Designing a nanobody against a bacterial transposase

The target is a bacterial transposase IS116/IS110/IS902 C-terminal domain-containing protein.

Target sequence: MANNHDPVSYALLQTIHGVGKILALIILYEIENIRRFASVQDFVSYSRLVKCAKESNGKKCGSGGSKIGNAHLKWAFSEAAVFFLNGNEPAKKYLDRLTKKHGKSKALSILAHKLGRAVYFMLKNKEAFDQNKFLNL

Starting nanobody, numbered sequentially along the chain: QVQLQESGGGLVQAGGSLRLSCVASGRTPDSNSFVWFRQAPGKERKFVAAIERGRITYAESVKGRFTISRDNAKNTVHLQMNSLKPEDTAVYYCHSPYDDSNAFYWGKGTQVTVSS

Computed backbone of the complex, before any changes:
Amino acid sequence: MANNHDPVSYALLQTIHGVGKILALIILYEIENIRRFASVQDFVSYSRLVKCAKESNGKKCGSGGSKIGNAHLKWAFSEAAVFFLNGNEPAKKYLDRLTKKHGKSKALSILAHKLGRAVYFMLKNKEAFDQNKFLNL
Amino acid sequence: QVQLQESGGGLVQAGGSLRLSCVASGRTPDSNSFVWFRQAPGKERKFVAAIERGRITYAESVKGRFTISRDNAKNTVHLQMNSLKPEDTAVYYCHSPYDDSNAFYWGKGTQVTVSS
Repeated sequence: MANNHDPVSYALLQTIHGVGKILALIILYEIENIRRFASVQDFVSYSRLVKCAKESNGKKCGSGGSKIGNAHLKWAFSEAAVFFLNGNEPAKKYLDRLTKKHGKSKALSILAHKLGRAVYFMLKNKEAFDQNKFLNL
Repeated sequence: QVQLQESGGGLVQAGGSLRLSCVASGRTPDSNSFVWFRQAPGKERKFVAAIERGRITYAESVKGRFTISRDNAKNTVHLQMNSLKPEDTAVYYCHSPYDDSNAFYWGKGTQVTVSS
């Protein structure tokens, strides 16, 4: 189990509102080692939280016919975004602002992407989730 | 439901010692993992120490000075803090990663203040 290998990362993930033990185990299992990602952009690209840019100079996501990235991580961060809202009025207000600007579907994708970025830095720096900073409060 | 409550903080001179406790109130699942975090004013909550079934991990900044231990009979985790430095000043929080709920809330924590 991933938690037997890295109990610190497992504990860190569970400091995110809405991320319990099962979702934390899924995320940690699919990440394996956060240090294998040289940058936050590499991590969010691997997690399929951004669209591949067609403007990339010959270096595309998903080149060679394989699906680049991890669909399980995409699913997990999408679930995390939904659960993050439960009983979390500041998060709901943040999502409402995004929804007015972008529409509901894109707002949820933005939230999932933002959570993916937060996870990268949390695990790399061994810092717990900071909801006030995350929501610019 | 299950709550983890921190205690044992206080004001102490540099070089002194404190012993923090984390006690589960109510019934806990068969959890064998406990983690201490700390948060200095204006800083992020940072990992301090963890114990999982006797496997112990420390942040580099506290190795050799802090000792985490568990009293299984009392559902209590301790953090013995020796050779305290002003940099250890923070609110200390306890957490168990095997919480069954999808909701997470920090408790009050316990304040540790180390004066020079």

Every structure and outcome here is a computer prediction, with nothing measured in a lab.

1. Problem: What does F104T, in the binder's CDR3, do to the complex? Solution: It is predicted to stabilize the complex greatly, and this mutant becomes the baseline. Both side chains rest against target T15. Binder F47 loses a backbone hydrogen bond with target K126 but meets target A11, and binder H95 reaches target T15. The smaller threonine may let its neighbours settle onto this target helix.

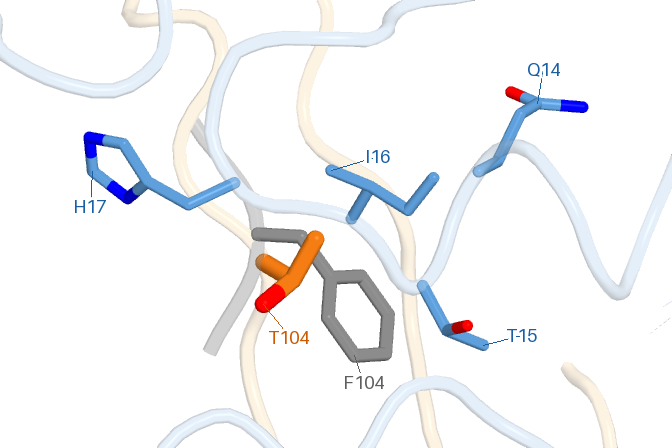
F104T beside target Q14, T15, I16 and H17, with the old side chain gray, the new one orange and the target's residues blue. Each close-up shows one of several predicted models, with close polar atoms joined by dashes; a bond that most other predictions lack is treated as absent in the text.

2. Problem: How does A103F, next door in CDR3, fare? Solution: Predicted stability is about the same, so the baseline stays. Alanine only grazes target H17, while phenylalanine lies against target H17 and G87. Covering more of these loops brings no clear benefit by itself.

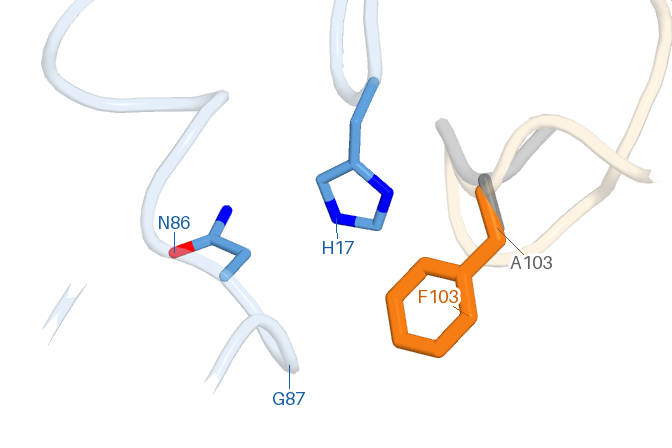
A103F with target H17, N86 and G87.

3. Problem: What follows from P97N in CDR3? Solution: The swap is predicted to stabilize the complex and joins the baseline. Proline sits against target Q14, and asparagine keeps that contact while adding a hydrogen bond, which probably explains the gain. Binder R53 also ceases to lie near target K21, which may ease repulsion between their positive charges.

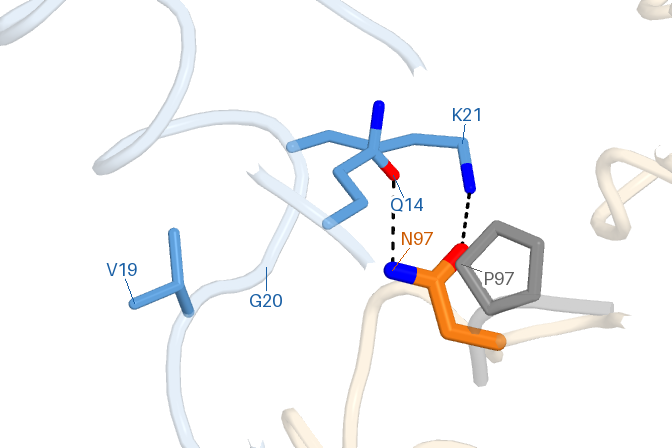
P97N with target Q14, V19, G20 and K21.

4. Problem: What is the effect of S31T in CDR1? Solution: Little change is predicted, and serine stays. It only brushes target K21, and threonine makes no lasting contact, so little seems to be at stake.

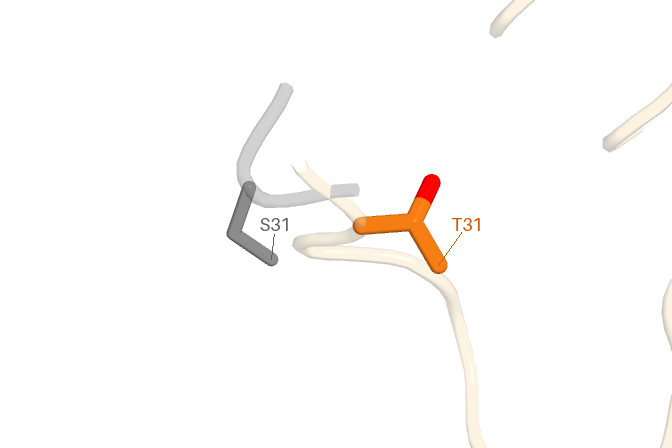
S31T, with no target residue near enough to draw.

5. Problem: How do R55W/T57L/T104L, spanning CDR2 and CDR3, act together? Solution: They are predicted to destabilize the complex greatly and are dropped. In the baseline, binder R55 hydrogen-bonds to target N4, binder T57 leans on target P7, and binder T104 skims target Q14, T15 and H17. The mutant cannot be placed reliably on the target, so its contacts cannot show which swap is responsible.

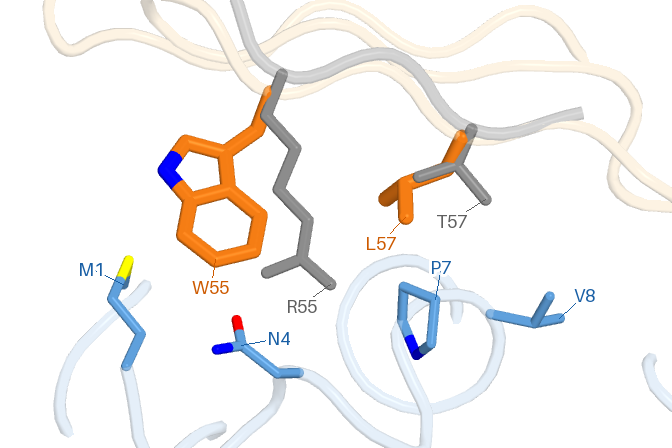
R55W/T57L with target M1, N4, P7 and V8.

6. Problem: What happens with I56T in CDR2? Solution: The prediction is essentially unchanged, and the baseline stands. Neither residue holds a contact with the target, which probably explains why a more polar side chain is tolerated.

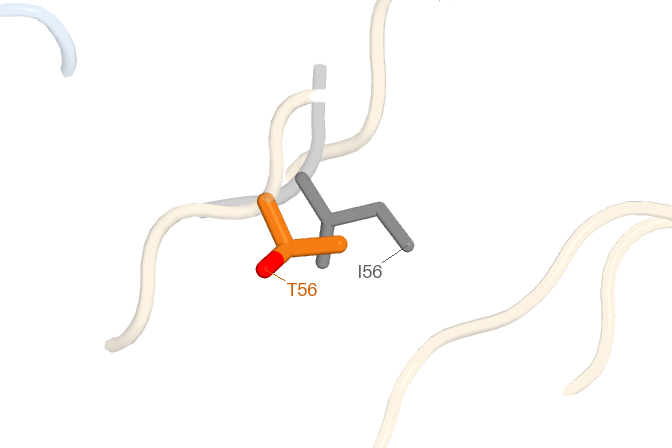
I56T, with no target residue close enough to show.

7. Problem: How does the complex respond to N97L in CDR3? Solution: Strong destabilization is predicted, so asparagine stays. Leucine still touches target Q14, but its hydrocarbon side chain cannot form the hydrogen bond. A new hydrogen bond from binder S31 to target K21 does not compensate. The site appears to prefer a compact polar partner for the glutamine.

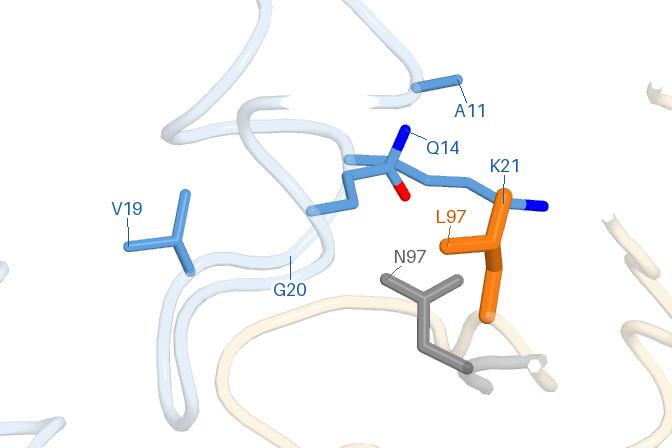
N97L with target A11, Q14 and V19 to K21.

8. Problem: What does H95Q do at the start of CDR3? Solution: It is predicted to destabilize the complex greatly and is discarded. Histidine rests on target T15, whereas glutamine scarcely reaches target Q14 and T15. Binder W106 loses target A128, although binder T104 gains a hydrogen bond to the backbone of target Q14. The flat ring may provide a fit that a flexible amide cannot.

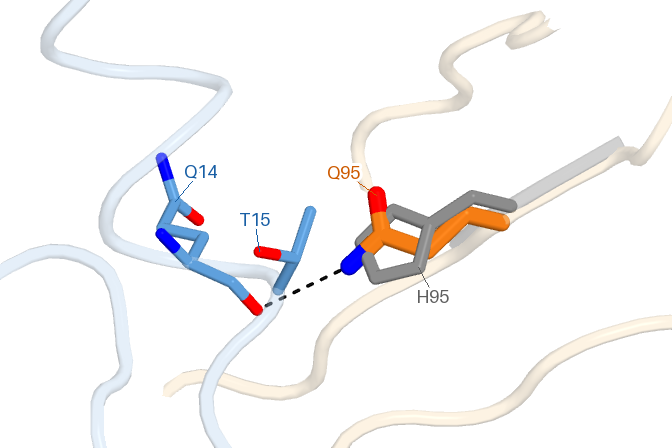
H95Q with target Q14 and T15.

9. Problem: What comes of V35Y/R55H/T57L, in CDR1 and CDR2? Solution: A large destabilization is predicted, and the baseline holds. Before the swaps, binder V35, R55 and T57 contact target A11, N4 and P7, respectively. Afterwards, no dependable arrangement of the two proteins emerges. T57L also appears in mutant 5, which makes it a suspect, but neither mutant isolates it.

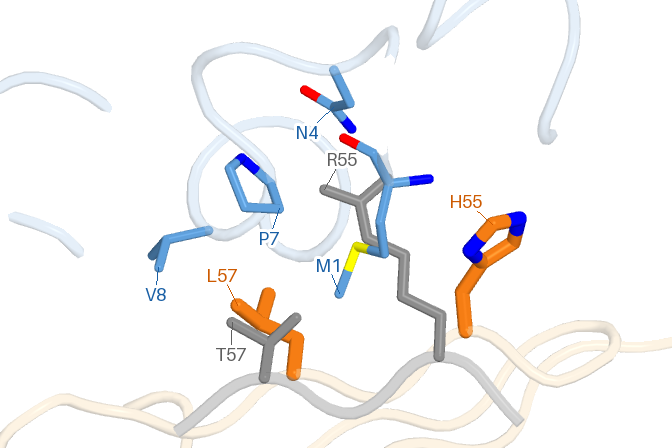
R55H/T57L with target M1, N4, P7 and V8.

10. Problem: How does S33T/T57W/N102D, with one swap in each CDR, compare? Solution: This mutant is predicted to destabilize the complex sharply and is set aside. Binder N102 lies against target G18 and shares a backbone hydrogen bond with it, while aspartate only skims that loop. Tryptophan keeps the contact with target P7, binder position 33 loses its faint touch on target K21, and binder V35 leaves target A11. The loosened loop contact may matter, but the swaps cannot be separated.

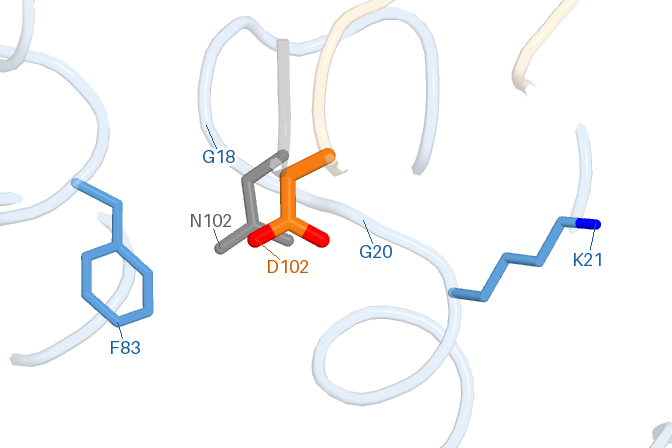
N102D with target G18, G20, K21 and F83.

11. Problem: What is the result of T28V/S33L/A103F, in CDR1 and CDR3? Solution: Together they are predicted to stabilize the complex, and all three enter the baseline. Where serine grazes target K21, leucine nestles against target A11 and Q14. Phenylalanine covers target H17, N86 and G87, and binder position 28 has no steady contact either way. Binder E52 also gains contact and a hydrogen bond with target Y10. Since A103F alone is neutral, leucine's nonpolar fit against the helix is a plausible contributor, though it is not tested alone.

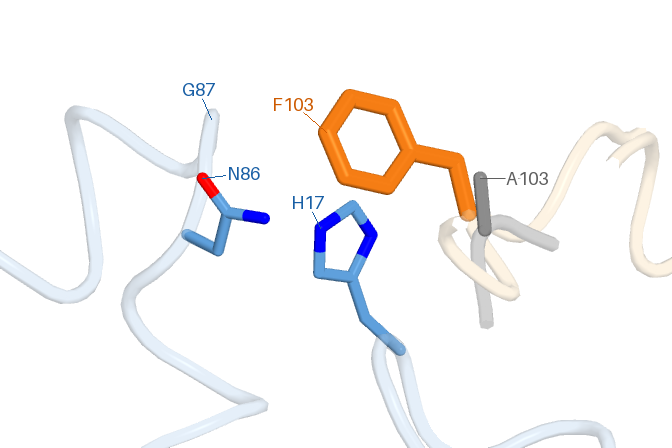
A103F beside target H17, N86 and G87.

12. Problem: What does S101D in CDR3 change? Solution: Predicted stability stays level, so the swap is not kept. Serine brushes target G18, and aspartate has no steady partner. Binder D99 gains a salt bridge with target K21, and binder N97 shifts its hydrogen bond to the backbone of target Q14, with no net benefit.

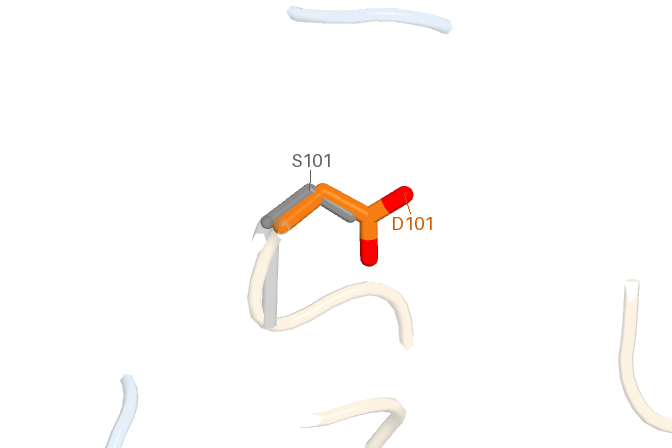
S101D, with no target residue within drawing distance.

13. Problem: How does R55G/T57P/H95K, in CDR2 and CDR3, perform? Solution: It is predicted to destabilize the complex severely, leaving the baseline in place. Glycine gives up a slight touch on target N4, while proline and lysine still meet target P7 and T15. Binder F47 trades target A11 for a backbone hydrogen bond with target K126, binder E52 loses its hydrogen bond to target Y10, and binder N102 sits less closely on target G18. These scattered changes suggest a shifted binder, with no single swap clearly responsible.

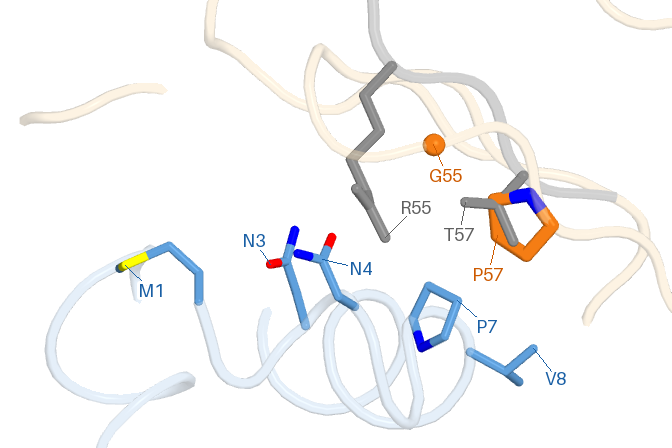
R55G/T57P with target N3, N4, P7 and V8.

14. Problem: What do I56T/D100Y/F103P do in CDR2 and CDR3? Solution: They are predicted to destabilize the complex and are not carried forward. Binder positions 56 and 100 lack steady contacts before and after. Proline only grazes target H17, giving up phenylalanine's reach to target N86 and G87. Binder K46 loses its salt bridge with target E127 and binder E52 lies less snugly on target Y10, though binder F47 regains its backbone bond with target K126. Proline may distort CDR3, but its effect is not isolated.

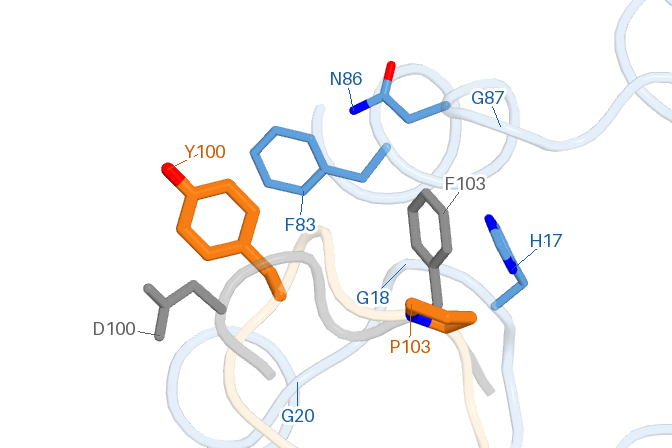
D100Y/F103P with target H17, G18, F83, N86 and G87.

15. Problem: What happens with H95L in CDR3? Solution: The swap is predicted to destabilize the complex greatly, so histidine remains. Leucine hardly reaches target T15. Binder L33 loses target Q14, binder F47 loses target A11, and binder E52 loses its hydrogen bond to target Y10. As with H95Q, binder T104 bonds to the backbone of target Q14 without making up the loss. A nonpolar side chain apparently cannot replace histidine's mix of shape and polarity.

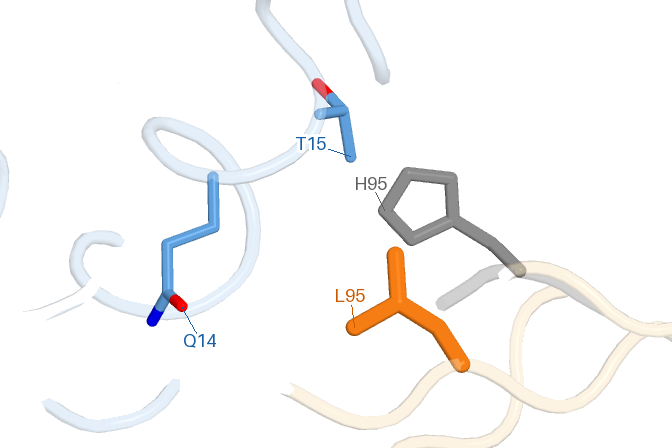
H95L with target Q14 and T15.

16. Problem: How does R55N in CDR2 fare? Solution: No real change is predicted, and arginine stays. In this baseline it only skims target N4, so asparagine's lack of contact probably costs little. Binder N97 adds a hydrogen bond to the backbone of target V19, without evident gain.

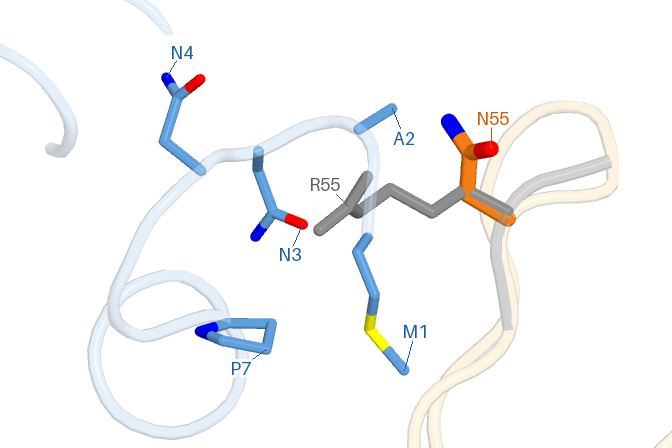
R55N with target M1 to N4 and P7.

17. Problem: What is the effect of N97S/N102S/F103M, all in CDR3? Solution: The complex is predicted to be about as stable, and the baseline is retained. Binder S97 still hydrogen-bonds to target Q14. Binder S102 keeps the backbone bond with target G18 but leaves target V19 and G20, and methionine holds only target H17. Preserving these hydrogen bonds may matter more than the surrounding contacts.

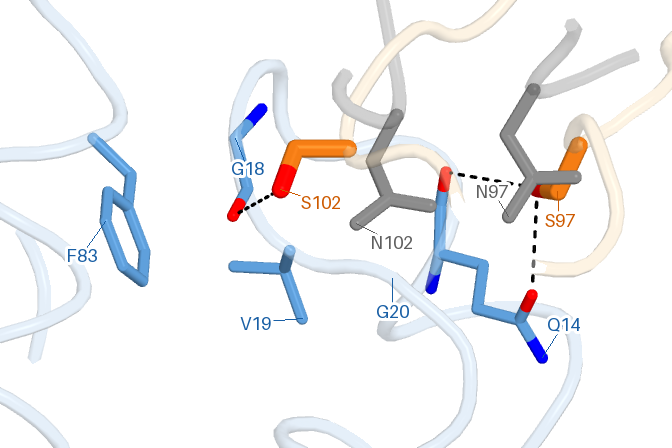
N97S/N102S with target Q14, G18, V19, G20 and F83.

18. Problem: What does R55L in CDR2 do? Solution: Its predicted effect is neutral, so it is not adopted. Leucine loses arginine's glancing contact with target N4 and finds no other. As with R55N, the positive charge seems dispensable.

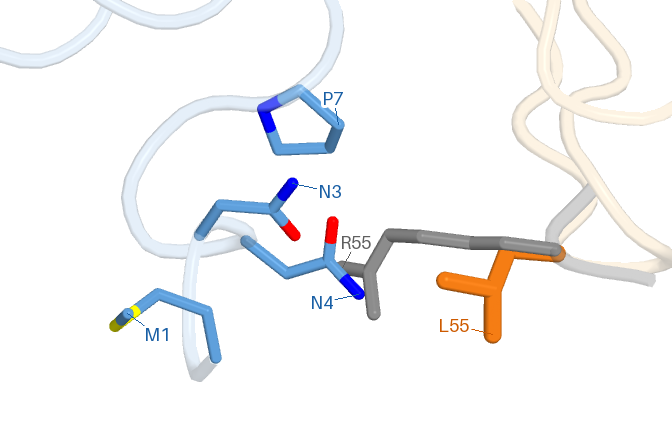
R55L with target M1, N3, N4 and P7.

The best design overall carries T28V/S33L/P97N/A103F/F104T. It is predicted to form a far more stable complex than the starting nanobody, and its interface is modelled with confidence.

Final sequence: QVQLQESGGGLVQAGGSLRLSCVASGRVPDSNLFVWFRQAPGKERKFVAAIERGRITYAESVKGRFTISRDNAKNTVHLQMNSLKPEDTAVYYCHSNYDDSNFTYWGKGTQVTVSS

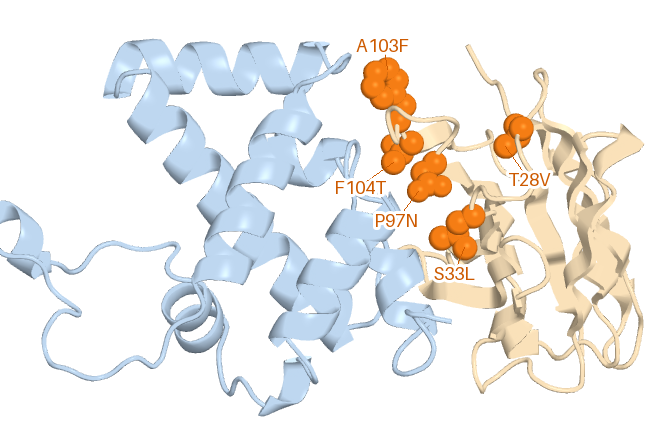
The whole final complex, with the target pale blue, the binder pale orange and the side chains that differ from the start as orange spheres.

The predictions favor a binder that fits closely along the target helix from P7 to T15. Binder L33, F37, F47 and W106 supply nonpolar surface there, binder T57 meets target P7, and binder E52 pairs with target Y10 and K21. The framework also holds a second patch, where binder R45 bonds through its backbone to target A128, and binder E44 and K46 form salt bridges with target K133 and E127. These framework positions and E52 are not tested by swaps.

In the binder's CDR3, the predictions favor histidine at 95 and threonine over phenylalanine at 104, both against target T15. They also favor a small hydrogen-bonding side chain at 97 for target Q14, and a residue at 102, such as asparagine or serine, that keeps the backbone bond with target G18. Binder positions 31, 55, 56 and 101 tolerate the single swaps tried, and 103 accepts alanine, phenylalanine or methionine. The predictions argue against glutamine or leucine at 95 and leucine at 97. Replacing binder T57, or introducing K95, D102 or P103, also calls for caution, though that evidence comes only from combined swaps.